A phenylalanine side chain sat on a strand in the binding site, close to a glutamate and several proline-bearing loops. This surface belonged to the target, a cupin type-1 domain-containing protein from Deinococcus, and the binder was a helical miniprotein of 66 residues.

Target sequence: MTLLPQTPRQTTETPNGNSVTALATPSLGATDISVIRQRQRPGGFNPPHFHDREELTVLLEGRVNVSVNGEQTTLEAGDTLLIPASVLHSIENTGDTDAQWLIVSAAGIRFFSEAGDEMHPGWAK

Starting binder sequence: MTKAEVEEELYQLREMHDYSRKRIAELKRLVKNTGSKVNKKMFKRYLRDMQARHRAIRKLYKEVRQ

Folding the sequences together gives this model.
Amino acid sequence: MTLLPQTPRQTTETPNGNSVTALATPSLGATDISVIRQRQRPGGFNPPHFHDREELTVLLEGRVNVSVNGEQTTLEAGDTLLIPASVLHSIENTGDTDAQWLIVSAAGIRFFSEAGDEMHPGWAK
Amino acid sequence: MTKAEVEEELYQLREMHDYSRKRIAELKRLVKNTGSKVNKKMFKRYLRDMQARHRAIRKLYKEVRQ
């Protein structure tokens, strides 16, 4: 049993309007499952990207517009979105309040830009 | 930051910048065509953040030169 306490936590502020907090990742001792919490201010966005494995977006607060493989949808608080492996997706907060969600995935999930280049965000390690 | 970490950060910043430029152009057209208040707010938000992101990119280029 390993408690991963809420404090102290390293939160990363990104220039695209996100506050990203690792809740369980490989560097925190997770071997199979990662959980990341992301808060996005109004006007914030996650640019188009994809992964080598599926991921879940579990929206806890606010609402966001999501594009998945070119299809637009809106998540409301309480919704869960399943994004398959290799599917291009982006997220945007068009509202007037913060949105907050959990990203649940395989530990060590890989990140690829729209151009197909692998990225290595520090907050996911 | 190591040189590799700076180069990774620069790549991600350029990806964000390139996407935001495309999104700004799209939002400008949508506002012109529909008058949407939501798209107008988003246009202004993207434009403001682009200036800040440009400054972050310039700072990192200086660090790579060291």
């Amino acid at each position: 049993m390993t408690l991963l306490p809420q404090t102290p936590r390293q939160t990363t502020e990104t220039p695209n309007g996100n506050s990203v907090t690792a809740l369980a990742t490989p560097s925190l001792g997770a071997t199979d499952i990662s959980v990341i919490r992301q808060r996005q201010r109004p006007g914030g966005f996650n640019p188009p990207h994809f992964h080598d494995r599926e991921e879940l977006t579990v929206l806890l607060e606010g609402r966001v517009n999501v594009s998945v493989n070119g299809e637009q949808t809106t998540l409301e608080a309480g919704d869960t979105l399943l994004i398959p492996a290799s599917v291009l997706h982006s997220i945007e907060n068009t509202g007037d309040t913060d949105a907050q969600w959990l990203i649940v995935s395989a530990a060590g999930i890989r990140f690829f830009s729209e151009a197909g280049d692998e990225m290595h965000p520090g907050w996911a390690k | 930051m190591t040189k590799a970490e700076v180069e990774e950060e620069l790549y991600q910043l350029r990806e964000m910048h390139d996407y935001s430029r495309k999104r700004i152009a799209e939002l400008k057209r949508l506002v012109k065509n529909t008058g949407s208040k939501v798209n107008k707010k988003m246009f202004k938000r993207y434009l403001r953040d682009m200036q800040a992101r440009h400054r972050a990119i310039r700072k990192l280029y200086k660090e790579v030169r060291q």

All structures here were predicted, and each change in binding was computed from them rather than measured.

## Mutant 1: M42->Y

In the starting design, M42 on binder helix 2 lay against the target's G43, E92, N93 and T94. Replacing it with tyrosine was predicted to be very harmful. The mutant could not be placed reliably on the target, perhaps because a rigid ring could not follow a surface that flexible methionine fitted.

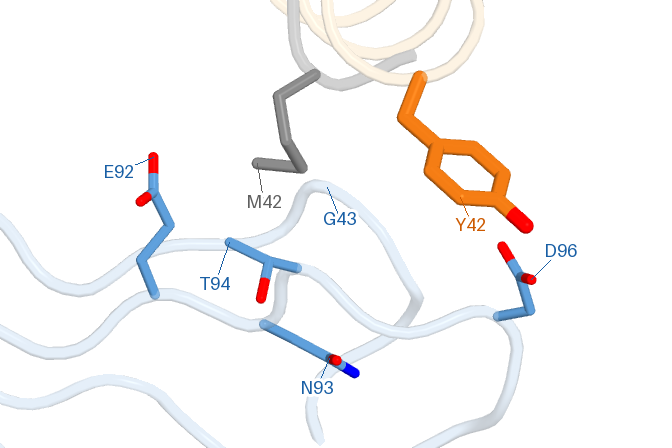
M42->Y laid onto the starting pose, with the old side chain in gray, the new one in orange, and target residues G43, E92, N93 and T94 in blue. The close-ups each come from a single predicted structure, whose polar contacts are dashed; the text counts only contacts that most of the models share.

## Mutant 2: Y11->R

Y11, on binder helix 1, hydrogen-bonded to the target's S113 and D117 and rested against both, as well as M119. Arginine here was predicted to be strongly harmful, and no dependable binding arrangement emerged. Although arginine could in principle pair with D117, its charge probably did not compensate for the loss of the ring's packing.

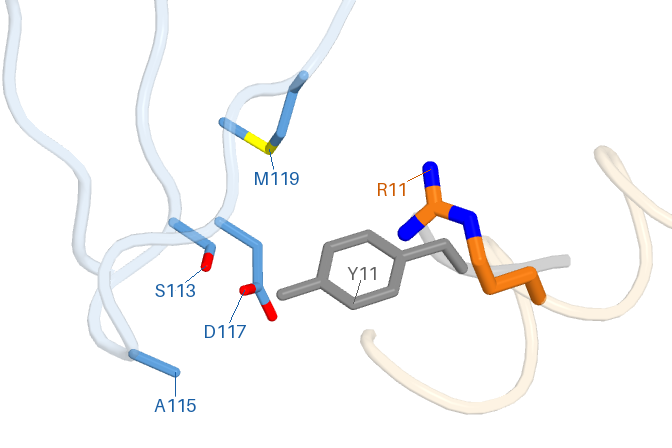
Y11->R beside target residues S113, A115, D117 and M119.

## Mutant 3: Q12->F

The binder's Q12 only grazed the target loop at M119, H120 and P121. Its mutation to phenylalanine was predicted to be harmful. The ring settled against all three residues, but binder E8 lost its contact with target M119, and binder E15 lost its contact with target S113. The larger side chain seemed to have gained its place at its neighbors' expense.

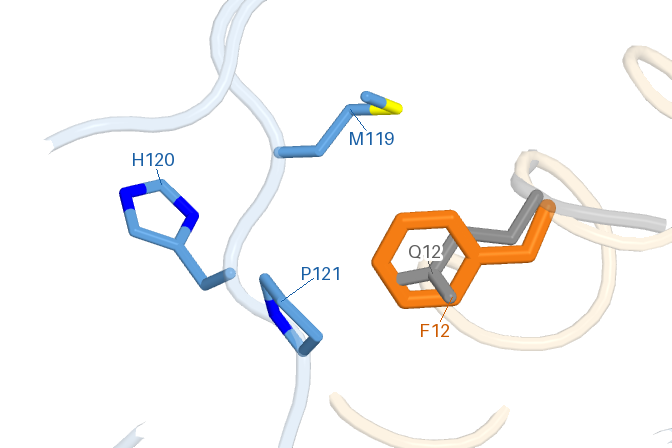
Q12->F with target residues M119, H120 and P121.

## Mutant 4: K41->H

Histidine replaced K41 of binder helix 2, which formed a salt bridge with the target's D96. The change was predicted to be severely harmful, leaving no trustworthy model of the complex. Histidine is shorter and mostly uncharged, so it was unlikely to keep the bridge, but this mutant alone could not separate the loss of lysine from an effect of histidine itself.

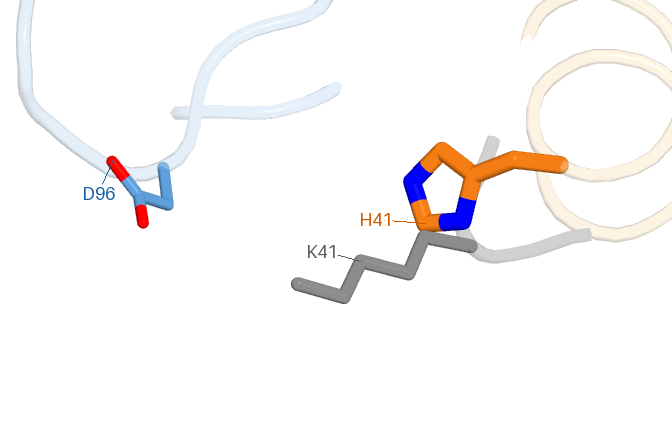
K41->H and the target's D96.

## Mutant 5: R53->T

R53, farther along binder helix 2, leaned on the target's phenylalanine, F45. Threonine in its place was predicted to be helpful, and this mutant became the current lead.

T53 touched target P15 instead. Binder D49 gained contacts with target N16 and F45, while binder M16 traded target F45 for T14, and binder M42 and Y46 stopped packing against target E92. Removing a long, charged side chain may have let this part of the helix sit closer to the surface around F45.

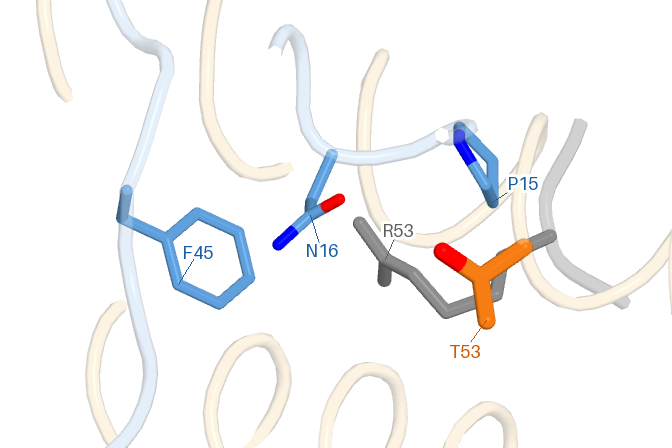
R53->T among target residues P15, N16 and F45.

## Mutant 6: T53->D

The binder's new T53, in contact with target P15, was changed to aspartate. This was predicted to be highly harmful, and the binder had no well-defined position on the target. Shortness alone was apparently not enough. Aspartate lacks threonine's methyl group, and its charge would be costly to shield from water beside a proline and a phenylalanine.

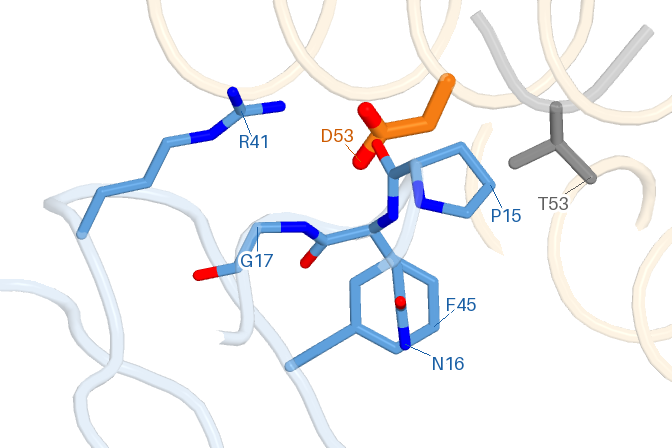
T53->D overlaid on the current lead's pose, with target residues P15, N16, G17, R41 and F45.

## Mutant 7: R23->N

R23 on binder helix 1 made a salt bridge with the target's E92. Substituting asparagine was predicted to be very harmful, with no convincing complex. A short, neutral amide probably had neither the reach nor the charge to hold that glutamate.

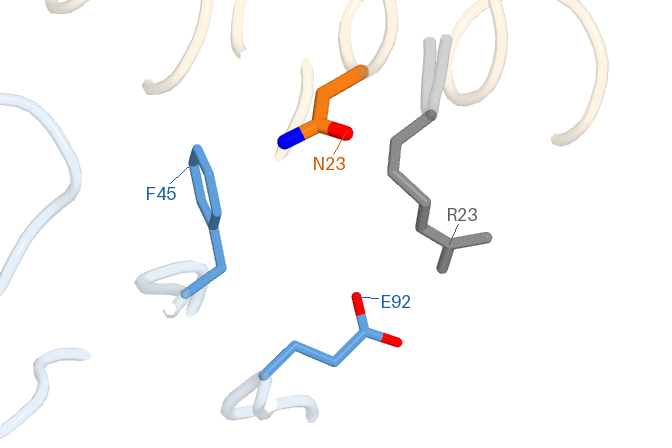
R23->N placed on the current lead's pose, near target residues F45 and E92.

## Mutant 8: R48->G

The binder's R48, on helix 2, lay against target R41 despite their like charges and hydrogen-bonded to the backbone of target P42. Glycine there was predicted to be severely harmful, and no reliable placement was found. Any relief from repulsion was probably outweighed by the loss of the packing and the hydrogen bond, along with glycine's tendency to destabilize a helix.

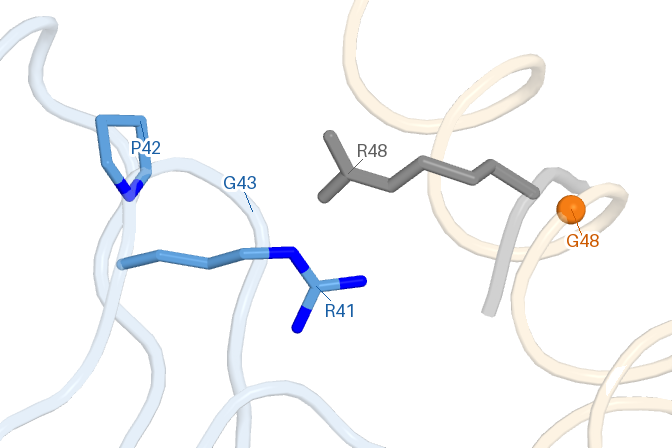
R48->G next to target residues R41, P42 and G43.

## Mutant 9: Q12->F

Phenylalanine again replaced binder Q12, which still only brushed target M119, H120 and P121, now in a design carrying T53. This time the mutation was predicted to be harmless, though it offered no gain and was not kept. The ring made only a glancing contact with M119, and its neighbors kept their contacts. The same side chain could apparently sit differently depending on the rest of the binder.

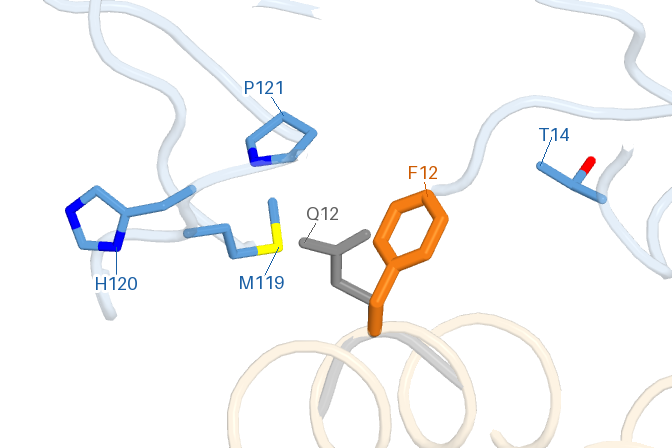
Q12->F with target residues T14, M119, H120 and P121.

## Mutant 10: E15->I

E15 on binder helix 1 made only marginal contact with the target's P47, S113 and E114. Isoleucine was predicted to be helpful, and it joined T53 in the current lead. I15 packed against P47, a good match between a branched hydrocarbon and proline's nonpolar ring. Removing a negative charge near target E114 may also have contributed.

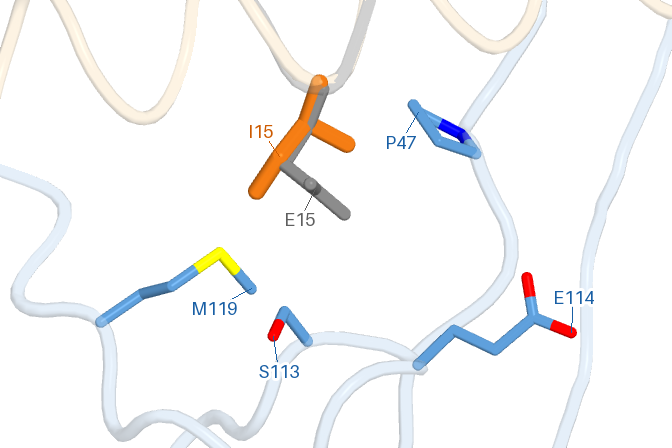
E15->I beside target residues P47, S113, E114 and M119.

## Mutant 11: Y46->Q

Y46 on binder helix 2 rested on target F45 and hydrogen-bonded to target E92. The mutation to glutamine was predicted to be strongly harmful.

Q46 still bonded to E92 and added a hydrogen bond to the backbone of target G43, but it no longer touched F45. Elsewhere, binder R23 gained packing against E92, while binder K41, M42 and R45 lost contacts with target D96, N93 and G43, respectively. An extra polar bond seemed a poor exchange for the meeting of two aromatic rings.

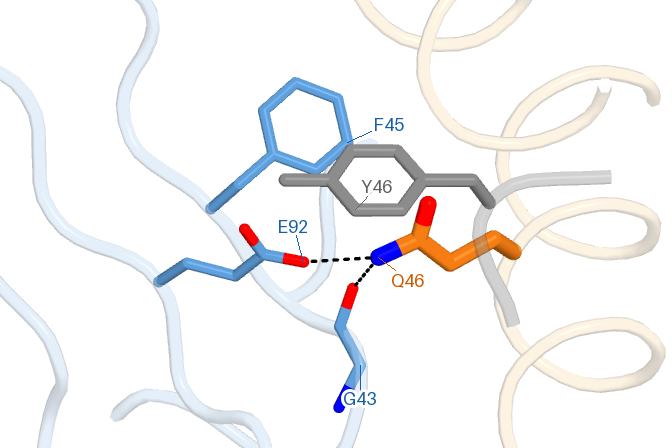
Y46->Q facing target residues G43, F45 and E92.

## Mutant 12: E8->Y

Early in binder helix 1, E8 lay along target M119 and H120 and hydrogen-bonded to the H120 backbone. Tyrosine at this position was predicted to be very harmful, and the complex could not be modelled with confidence. A carboxylate readily accepts a hydrogen bond from a backbone NH, and the bulky phenol probably could not reproduce that geometry.

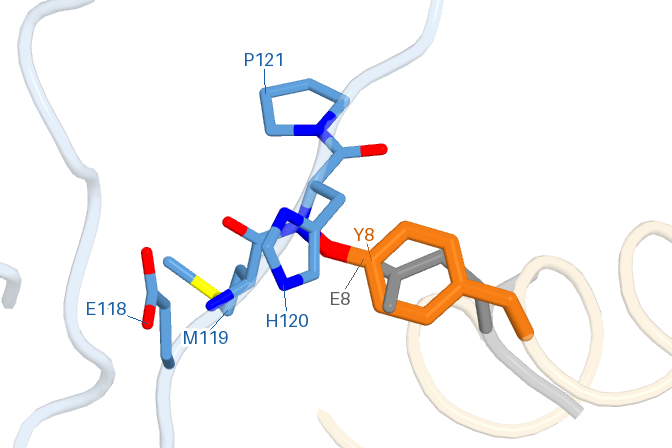
E8->Y along target residues E118, M119, H120 and P121.

## Mutant 13: Y11->F

This mutation removed only the hydroxyl of binder Y11, the group that bonded to target S113 and D117. It was predicted to be harmless, and the current lead kept its tyrosine. F11 still lay against target D117 and M119, and binder I15 gained a contact with M119. Set beside the arginine mutant, this suggested that the ring mattered more than the hydrogen bonds.

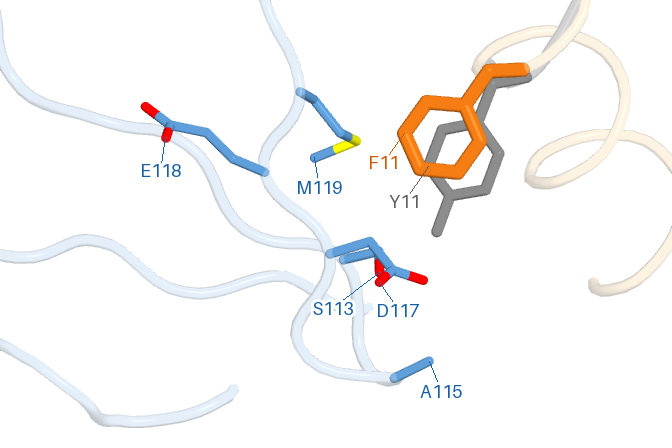
Y11->F near target residues S113, D117 and M119.

## Mutant 14: K41->V

Binder K41, still paired with target D96, was changed to valine. The mutation was predicted to be harmless but was not carried forward. V41 made no lasting contact with the target, and binder M42 lost its contact with target N93. The salt bridge therefore appeared dispensable, at least in this lead. The contacts did not explain why histidine had fared so much worse in the starting design.

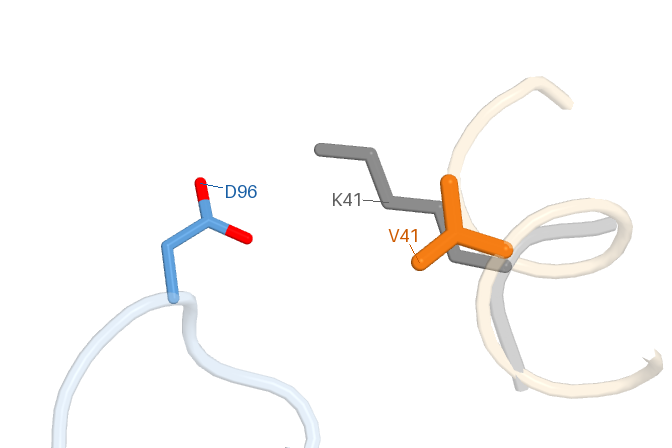
K41->V opposite the target's D96.

## Mutant 15: L60->R

L60, toward the end of binder helix 2, had no consistent contact with the target. Arginine here was predicted to be helpful, giving a current lead with I15, T53 and R60.

R60 reached target P15, and the binder shifted on the surface. Binder M16 and S20 gained packing against target F45, and binder Y19 gained a hydrogen bond to target E92. In exchange, binder L13 and M16 left P15, and binder K41 lost its bridge to target D96. Since R60 formed no salt bridge with the target, the benefit probably came from its reach and from the new seating around F45.

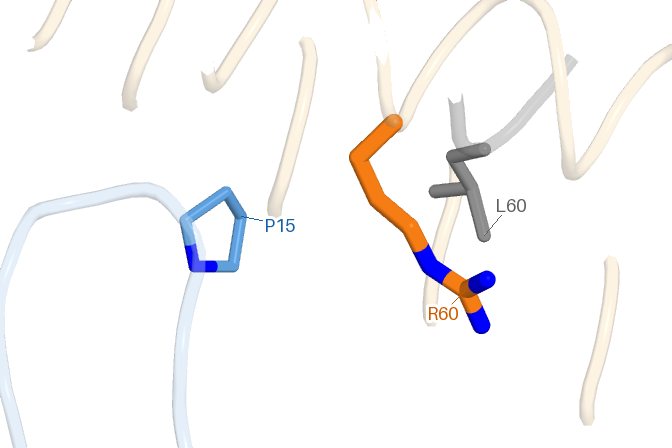
L60->R and target P15, with the earlier binder laid onto the new pose.

## Mutant 16: Y11->F

Phenylalanine was tested again at binder Y11, which had kept its hydrogen bonds to target S113 and D117 through the shift. Once more it was predicted to be harmless, and tyrosine stayed. The ring remained against target D117 and M119, although binder Y19 lost its hydrogen bond to target E92. The hydroxyl at position 11 seemed optional in both poses.

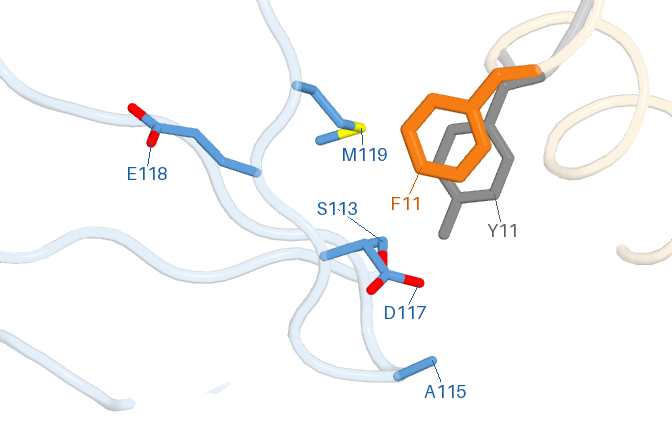
Y11->F with target residues S113, A115, D117, E118 and M119.

## Mutant 17: Y19->V

Y19 on binder helix 1 touched target F45 and P48 and hydrogen-bonded to target E92. Valine was predicted to be highly harmful, yielding no credible bound arrangement. It was probably too short to span F45 and P48. The previous mutant had lost the bond to E92 at little cost, which pointed to the ring as the more important loss.

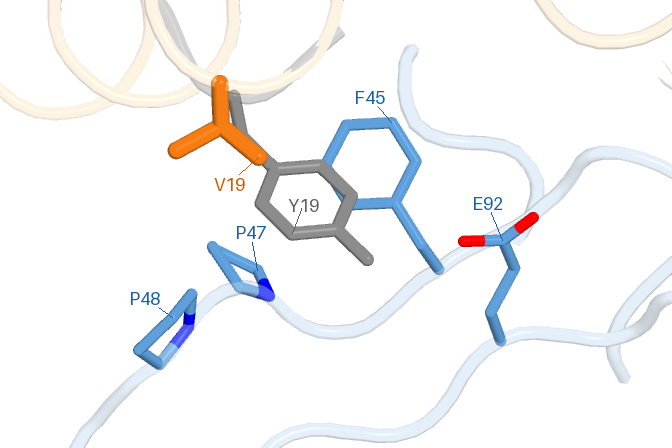
Y19->V superimposed on the current lead's pose, with target residues F45, P47, P48 and E92.

## Mutant 18: A56->E

A56 on binder helix 2 lay just within reach of target P15 and R41. Glutamate there was predicted to be harmless, with no advantage, and was not retained. E56 packed against P15 but formed no salt bridge with R41. The position seemed to have room for a larger side chain without rewarding this one.

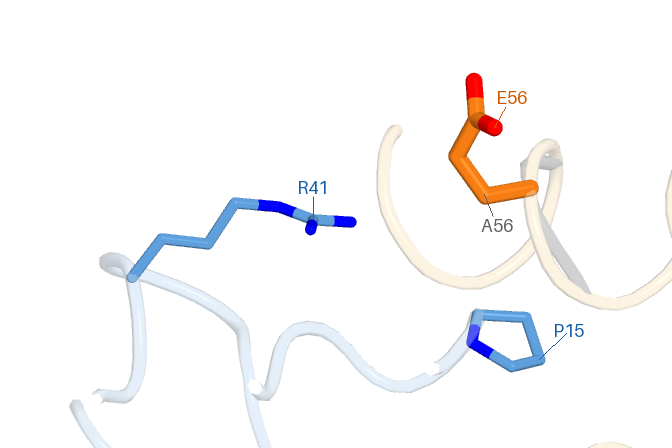
A56->E near target residues P15 and R41.

## The resulting design

The best design of the series was mutant 15, carrying E15->I/R53->T/L60->R. It was predicted to be far better than the starting binder, and its interface was modelled with confidence.

Final binder sequence: MTKAEVEEELYQLRIMHDYSRKRIAELKRLVKNTGSKVNKKMFKRYLRDMQATHRAIRKRYKEVRQ

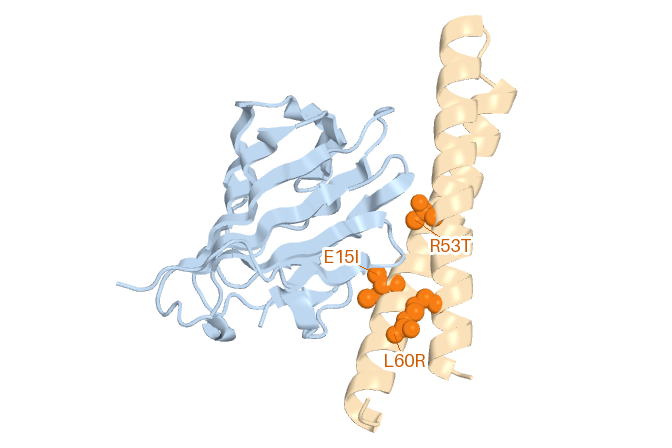
The whole final complex, with the target in pale blue, the binder in pale orange, and the binder's I15, T53 and R60 side chains as orange spheres.

## What the predictions favored

The predictions favored a binder that surrounded target F45 with uncharged side chains. In the final model these were M16, Y19 and S20 from helix 1 and M50, T53 and I57 from helix 2. Position 19 preferred an aromatic ring to valine. Position 53 preferred threonine, which in this pose also bonded to the backbone of target G43, to either arginine or aspartate. The target's prolines offered further packing, P47 for a nonpolar residue at binder position 15 and P15 for the long arginine at position 60.

Around that center, the favored binder had a glutamate at position 8 for the backbone of target H120, tyrosine or phenylalanine at 11 against target D117 and M119, and arginine at 23 to pair with target E92. Binder Y46 and R48 also looked worth keeping, although both were tested before the pose shifted. A salt bridge from binder position 41 appeared optional.

The predictions argued against giving up the rings at binder positions 11, 19 and 46, and against placing tyrosine at 8 or 42, histidine at 41, glycine at 48 or a charge at 53. They favored new packing at 15 and 60, whereas extra bulk at 12 or 56 brought no gain.